Target, the CRISPR-associated endoribonuclease Cas2 of Leptospira interrogans serovar Lai: MKHWRLVSYDIREPKRLRRVAKIMEGFGERIQYSVFRIYSTDKELEKLRWKLAKVTEEEDNIFYLTLCTKCASGAHTQEKKSAWPEAPKTLKIL

Starting design, a 94-residue minibinder: SEEEREIHAMVHRVARVLEEAAAADAEAQAARKAAGLPPRPLRLSPRYIRSLERLLRMLEDRLEESERSGSVSEDMVEYMRVAIRIIRIVLREQ

Structure prediction before any mutation:
Amino acid sequence: MKHWRLVSYDIREPKRLRRVAKIMEGFGERIQYSVFRIYSTDKELEKLRWKLAKVTEEEDNIFYLTLCTKCASGAHTQEKKSAWPEAPKTLKIL
Amino acid sequence: SEEEREIHAMVHRVARVLEEAAAADAEAQAARKAAGLPPRPLRLSPRYIRSLERLLRMLEDRLEESERSGSVSEDMVEYMRVAIRIIRIVLREQ
């Protein structure tokens, strides 16, 4: 099952930063200089983790945040009528 | 649990704000790409910045409450910490 995920990184060395960014461009869409979104299965996420581990060092940080629509279901129904949206459809910059 | 659902809901709101901001910036980004310019970070209007700042405060408050009360698992505590870091990176890169 595919989930939207936010991936962010804090890479100290410029050459490693470029390598990380290049890998991320193969998996998803850039939101910020060091923040990407991806739409992936857990297996695809593990492949990404493994690729990033090969080009990073212990001082580097990579953060993964998975969005679980089912887990969010119904949490704010009483405040406002809102369905927790799926991510918007692909934008042309994707 | 209801607390966990609320946490996931707040993180989904963050993702929604980023998706809406991406949609609002999409034409400008496409024009940059067509002109051969390097990608730039998502440009957030003040409306989106205020929304992210509000969500950041809500997550920070929830994290403090959760740490004090022990009401959620360590996995959920870490989930909130990652979400907070990503929001801070997005705001910093503006």

The site on Cas2 is a stretch of beta sheet, including Leu6, Ile31, Gln32, Arg37, Phe63 and Leu65, bordered by loop residues such as Tyr33, Ser34, Leu67 and Trp84 and a helical segment at Thr69 and Cys71. The binder meets it with helix 1, helix 3 and the loop around its own Leu42. Nothing here is measured; structures and outcomes alike are computed predictions. Each candidate is made from, and compared with, the working design, meaning the best so far.

Candidate 1 is R5M/I89Y, a change that seems to hurt predicted binding. Met5 on helix 1 settles against target Ala72, while Tyr89 on helix 3 trades the isoleucine's contact with target Val35 for a hydrogen bond to Ser34. The binder shifts, and its Glu93 loses its own bonds to that serine. The tyrosine may be displacing a useful neighbour, though neither mutation is tested alone.

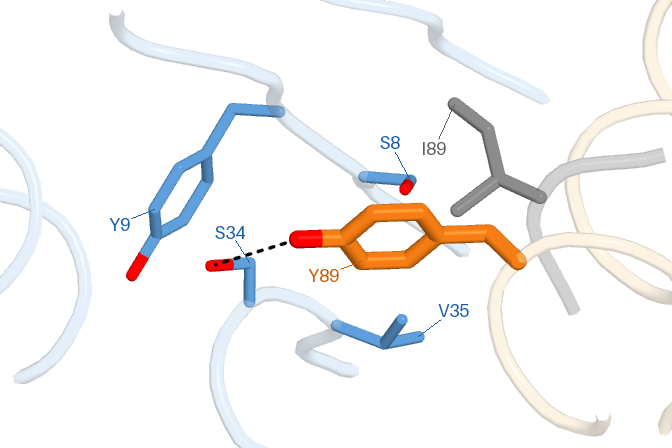
I89Y beside target Ser34 and Val35, with the old side chain gray, the new one orange and target residues blue. Dashes in these pictures mark polar contacts in a single prediction; the description keeps to bonds found in a majority of the models.

Candidate 2 carries H8I/R13I/V82W/Q94T, and predicted binding goes down sharply. In the working design, His8 rests on target Cys71 and Ala72, Arg13 on target Trp84, and Val82 on target Phe63 and Leu65, while Gln94 is peripheral. The mutant cannot be placed reliably, so its contacts are unknown. Tryptophan may be too bulky for the valine's space, but that is a guess.

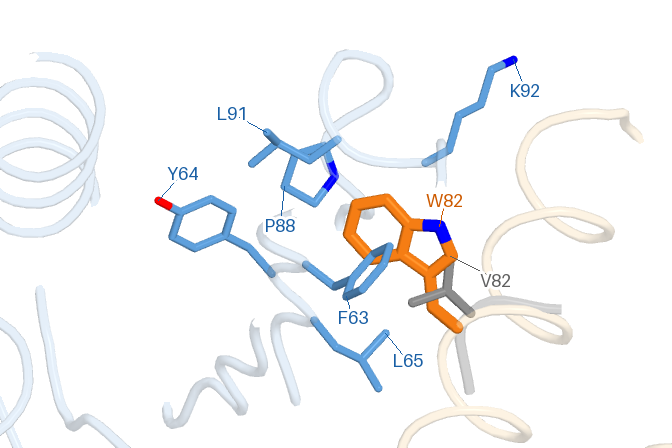
V82W near target Phe63, Tyr64 and Leu65, with the old binder laid onto the new pose.

Candidate 3, H12Y/V90Y, is predicted to make a much looser binder. His12 lies along target Leu67, Cys68, Thr69 and Ala72, hydrogen bonding to the backbone of Cys68 and Thr69, and binder Val90 sits against target Gln32. With tyrosines there, no dependable arrangement emerges. Either larger ring could be crowding the interface.

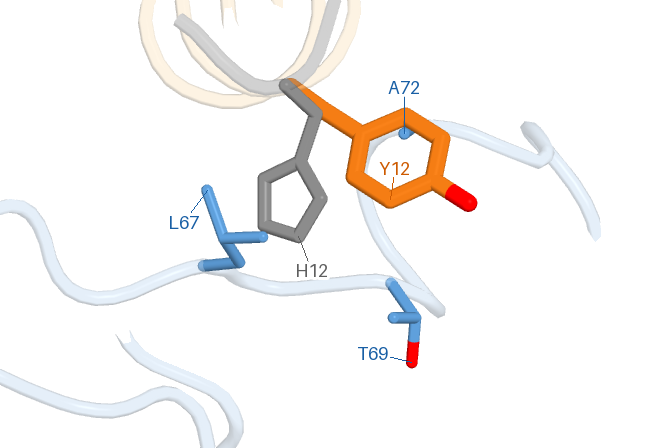
H12Y near target Leu67, Thr69 and Ala72, with the old binder superimposed on the new pose.

With H12V/E19L/R85V/I89L in place, candidate 4 is expected to bind far more loosely. Valine cannot reproduce the side-chain hydrogen bonds of His12, and the helix 3 residues that meet target Phe63 and Val35 change at the same time. Glu19 has little contact to lose. The modelled complex is too uncertain to show which mutation does the damage.

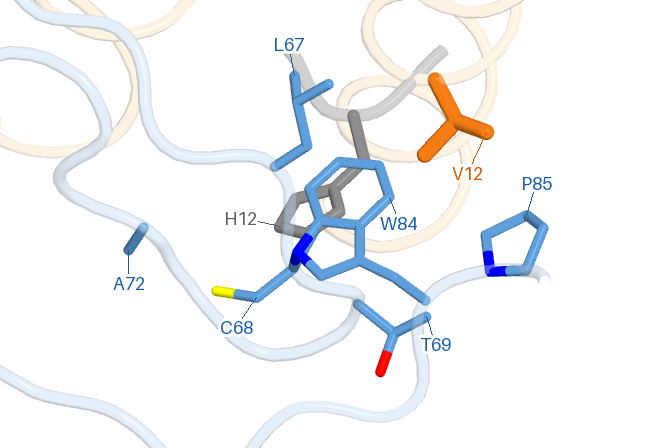
H12V among target Leu67, Cys68, Thr69, Ala72 and Trp84.

In candidate 5, the H8R/A34K change appears to weaken modelled binding. Arg8 finds no lasting partner where histidine lay against target Cys71 and Ala72, and as the binder moves, its His12 also leaves that alanine. Binder position 34 has no stable contact before or after, so the lost packing at position 8 is the likelier cause.

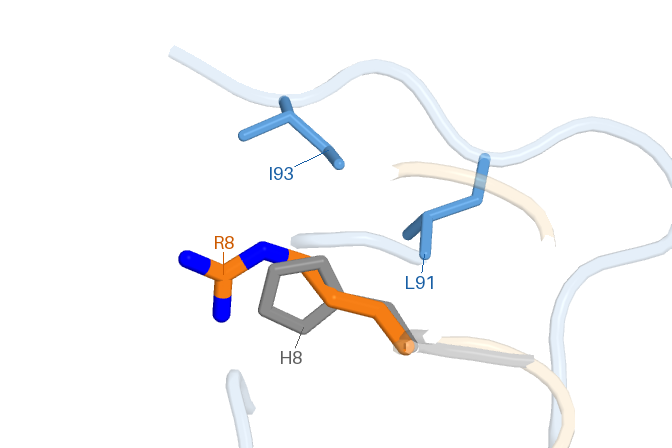
H8R with target Leu91 and Ile93, the old binder overlaid on the new pose.

Candidate 6 is H12K alone, and computed binding goes down. The lysine only grazes target Thr69, giving up the histidine's packing and its hydrogen bonds to the target backbone, and binder His8 slips off target Ala72. A long, flexible, positively charged side chain seems a poor match for this spot.

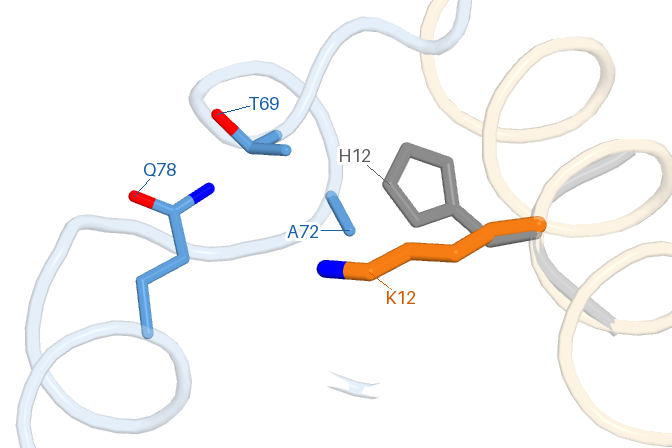
H12K near target Thr69, Ala72 and Gln78, with the old binder laid onto the new pose.

Candidate 7, E19W, gives a tighter binder by prediction. Glu19 on helix 1 hardly reaches target Arg37 and Leu91, whereas the tryptophan lies against target Trp4, Leu6, Arg37 and Pro85. Its broad ring presumably covers nonpolar surface that a carboxylate cannot use, and such rings also sit well against arginine. E19W enters the working design.

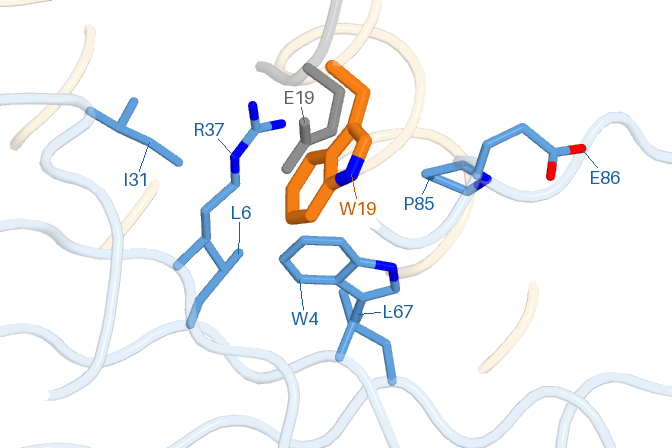
E19W among target Trp4, Leu6, Arg37 and Pro85.

Once R5A/H8R/V11I/W19E is introduced, candidate 8 is predicted to bind much more loosely. Returning to Glu19 gives up the tryptophan's packing, Arg8 merely brushes target Cys71 and Ala72, and Ala5 loses the arginine's contact with target Ala75. Ile11 still meets target Leu65. The earlier results at binder positions 19 and 8 suggest that both contribute to the drop.

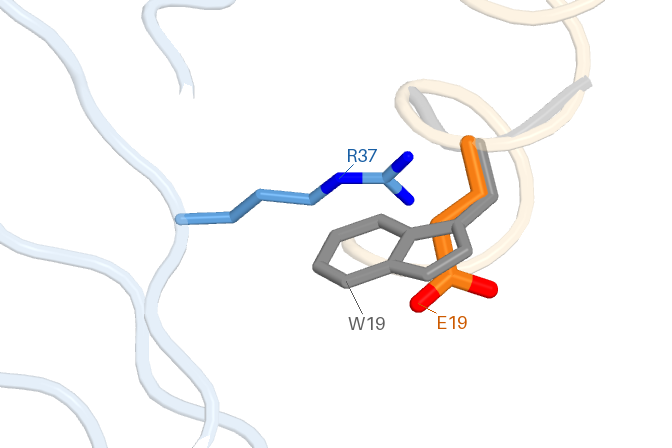
W19E beside target Arg37, with the old binder superimposed on the new pose.

The E2Y/R16V change in candidate 9 seems to do next to nothing to predicted binding. Both helix 1 residues start at the fringe, Glu2 near target His76 and Arg16 near target Glu79 and Ala83, and neither replacement holds a contact. Binder His12 loses its hold on target Leu67 and Cys68 at no evident cost. The working design stays.

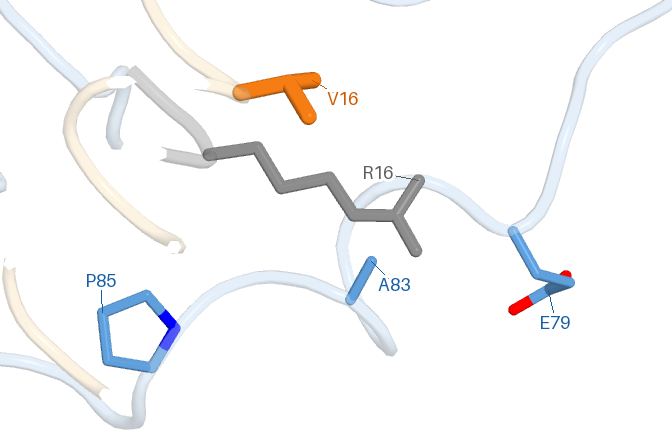
R16V near target Glu79, Ala83 and Pro85.

With A22E/V82I, candidate 10, computed binding stays about level. Glu22 on helix 1 forms a salt bridge with target Arg37, which the alanine scarcely reached, but it also comes close to the like-charged target Glu29, so attraction and repulsion may cancel. Ile82 covers target Phe63 and Leu65 as valine did. Neither mutation is kept.

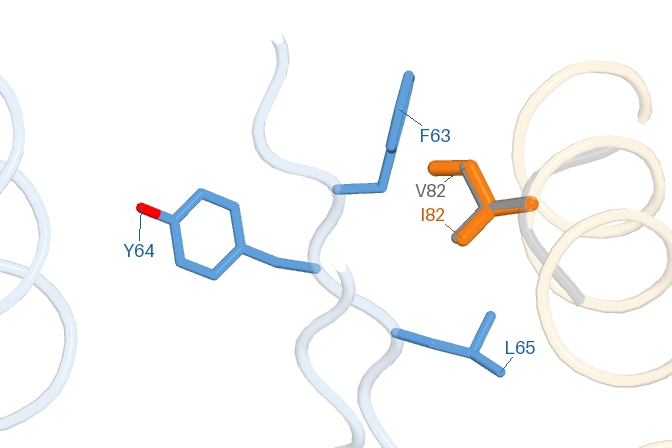
V82I against target Phe63, Tyr64 and Leu65.

Candidate 11, E2S/H12E, likely leaves the modelled binder neither tighter nor looser. Ser2 makes no stable contact. Glu12 keeps only target Ala72 from the histidine's broad footprint and loses the hydrogen bond to the Cys68 backbone, while binder Leu18 picks up target Ile31. The contacts do not explain why glutamate is tolerated where lysine was not; charge may matter, or binder Trp19 may now steady the helix. The working design keeps His12.

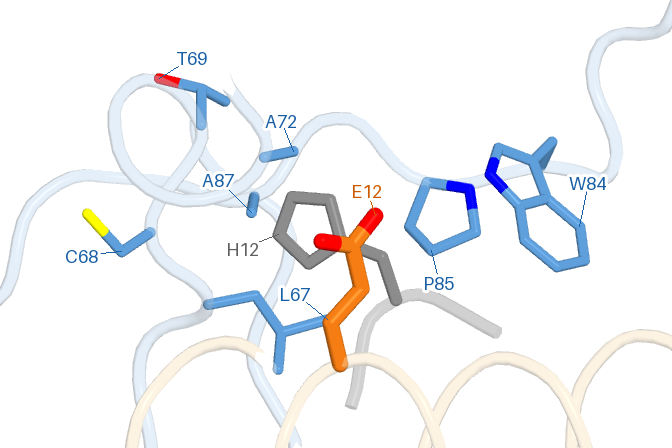
H12E among target Leu67, Cys68, Thr69, Ala72 and Trp84.

With E93D installed, candidate 12 is expected to bind much as before. Glu93, at the end of helix 3, touches target Gln32 and Tyr33 and hydrogen bonds to Ser34 and the Tyr33 backbone. The shorter aspartate retains just the packing against that tyrosine. Those particular hydrogen bonds therefore look dispensable, at least while the side chain remains acidic. The mutation is not carried forward.

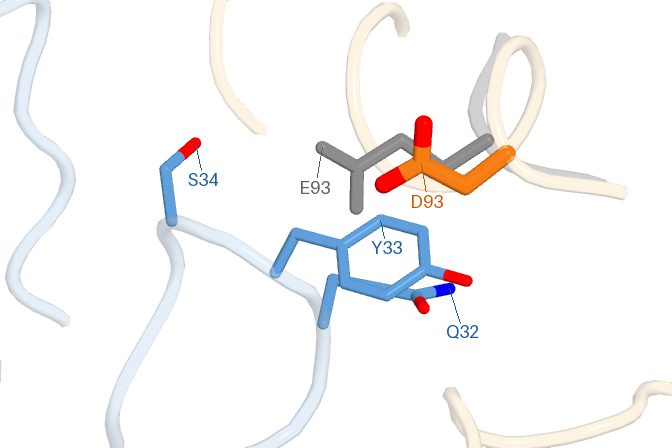
E93D beside target Gln32, Tyr33 and Ser34.

Candidate 13 is W19V/L42F, which seems to help predicted binding. Val19 keeps target Arg37 and meets Trp84, giving up Trp4, Leu6 and Pro85. In the binder loop, Leu42 leaned on target Ile31 and made backbone hydrogen bonds to Ile31 and Gln32; Phe42 spreads across target Ile31, Gln32 and Tyr33, its backbone now bonding to Tyr33. The binder shifts, bringing its Ala22 onto target Ile31. The wider aromatic contact may drive the gain, but the mutations are not separated, and both join the working design.

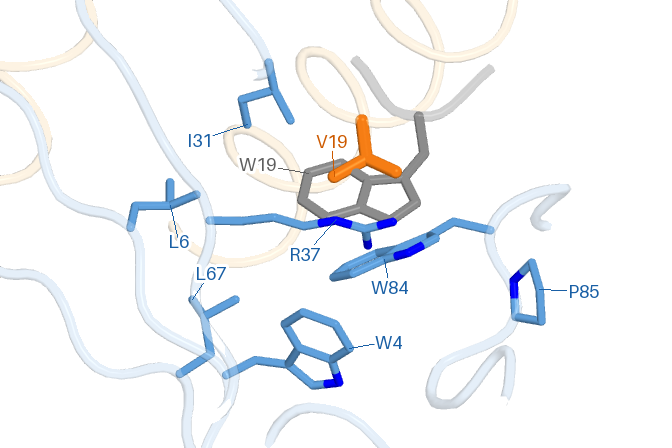
W19V among target Trp4, Leu6, Arg37, Trp84 and Pro85.

For candidate 14, R13E/R16E/L44M/R62M, computed binding goes up. Direct contacts do not account for it: binder positions 13 and 62 have no lasting partner, Met44 skims target Gln32 as leucine did, and Glu16 touches target Trp84 less than arginine did. The binder does resettle, with its His12 regaining target Thr69 and its Leu18 reaching target Ile31 and Gln32. Shedding positive charge might suit an enzyme that handles nucleic acids, though this is speculation. All four mutations are carried forward.

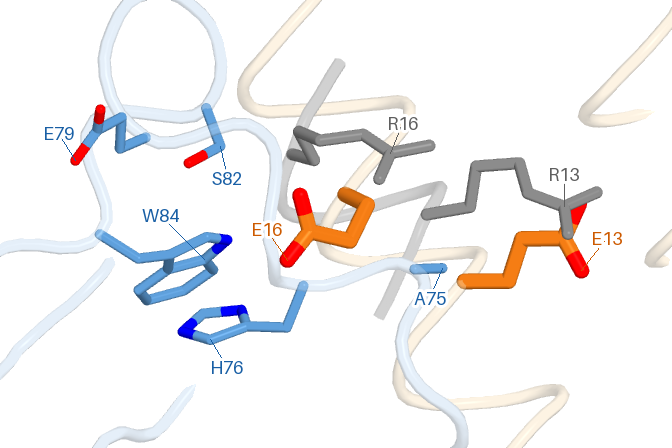
R16E and R13E near target Ala75, His76, Glu79, Ser82 and Trp84.

Candidate 15, R85P, makes for a far looser binder in the prediction. Proline still touches target Phe63, as the arginine did, but it lacks the amide hydrogen that a helix needs and probably distorts helix 3. The binder moves, its His12 leaving target Thr69 and its Leu18 leaving target Ile31 and Gln32. New contacts elsewhere, such as binder Val82 on target Phe63, do not compensate.

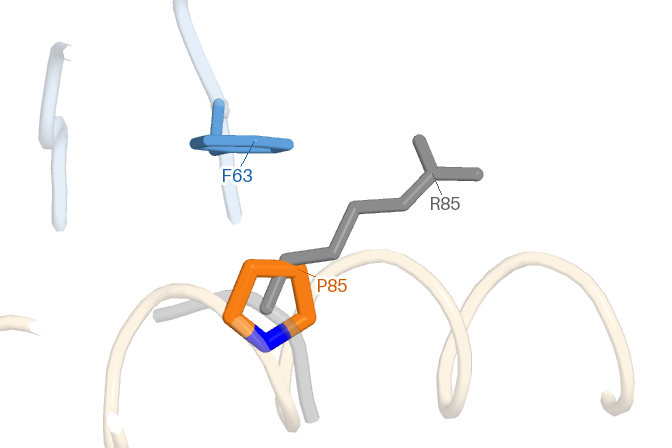
R85P beside target Phe63.

Once E93M is made, candidate 16 is predicted to bind more loosely. Glu93 rests on target Tyr33 and hydrogen bonds to Ser34, and methionine makes only glancing contact with either. Since aspartate was tolerated earlier without that bond, the position seems to favor an acidic or polar side chain more than one exact geometry.

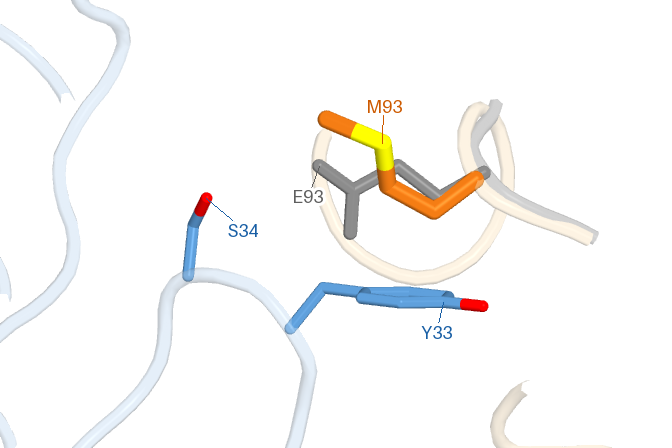
E93M near target Tyr33 and Ser34, with the old binder overlaid on the new pose.

In candidate 17, the V11E/E16Q/A22G/F42I change seems to hurt modelled binding badly. Glu11 puts a charge where valine met target Leu65, and that contact disappears. Gly22 loses target Ile31 and may loosen helix 1, Ile42 moves from target Gln32 and Tyr33 to Ile31, and Gln16 drops a faint contact with target Trp84. Binder His12 and Leu18 also lose their packing as the pose changes. No single mutation can be assigned the blame.

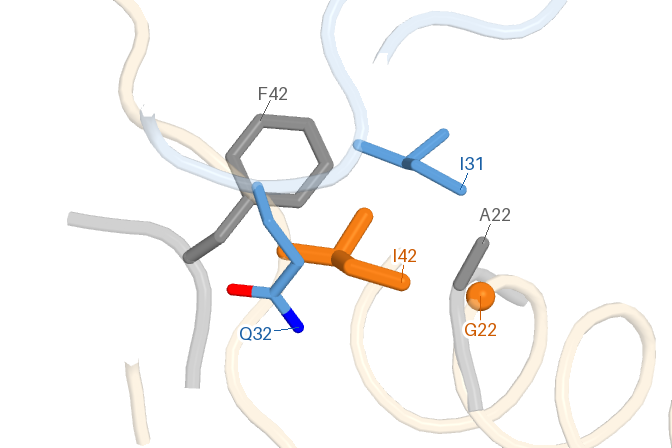
F42I and A22G near target Ile31 and Gln32, with the old binder laid onto the new pose.

The best design overall is candidate 14, which differs from the start by R13E/R16E/E19V/L42F/L44M/R62M. It is predicted to bind far better than the starting design, and its interface is modelled with confidence.

Final sequence: SEEEREIHAMVHEVAEVLVEAAAADAEAQAARKAAGLPPRPFRMSPRYIRSLERLLRMLEDMLEESERSGSVSEDMVEYMRVAIRIIRIVLREQ

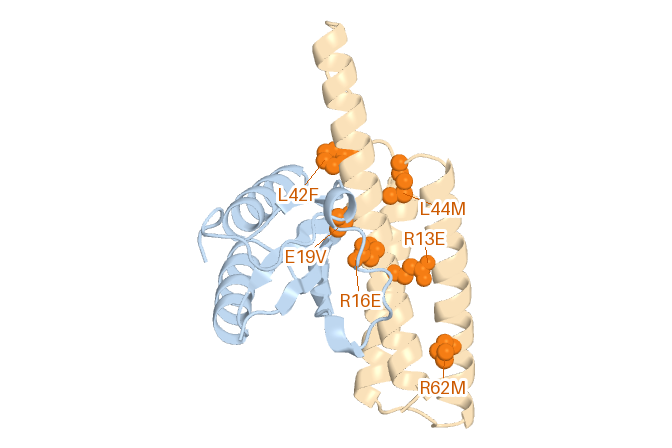
The final complex, with the target pale blue, the binder pale orange and the side chains that differ from the start as orange spheres.

The predictions favor a binder that covers the Cas2 sheet with mostly nonpolar side chains. Binder Val11, Tyr79, Val82, Ala83 and Ile86 gather around target Leu65, and binder Arg85, Ile86 and Ile89 cover target Phe63. Binder position 19, facing target Arg37, does better as a hydrophobic residue than as glutamate, whether tryptophan alone or valine paired with an aromatic Phe42 over target Gln32 and Tyr33. Binder Ala15 extends this surface to target Leu67 and Trp84, and binder Leu18 and Ala22 to target Ile31.

At the edges, the favored design is polar. It has an acidic residue at position 93 near target Tyr33 and Ser34, a salt bridge from its Arg92 to target Asp10, and histidines at positions 8 and 12 by target Cys71 and Thr69, although glutamate at 12 is tolerated in one setting. Glutamates at 13 and 16 and methionines at 44 and 62 are supported only as a group. The predictions argue most directly against proline at 85, lysine at 12 and methionine at 93. With less certainty, because these come in combinations, they also disfavor arginine at 8, glutamate at 11, glycine at 22 and large aromatic side chains at 82, 89 or 90.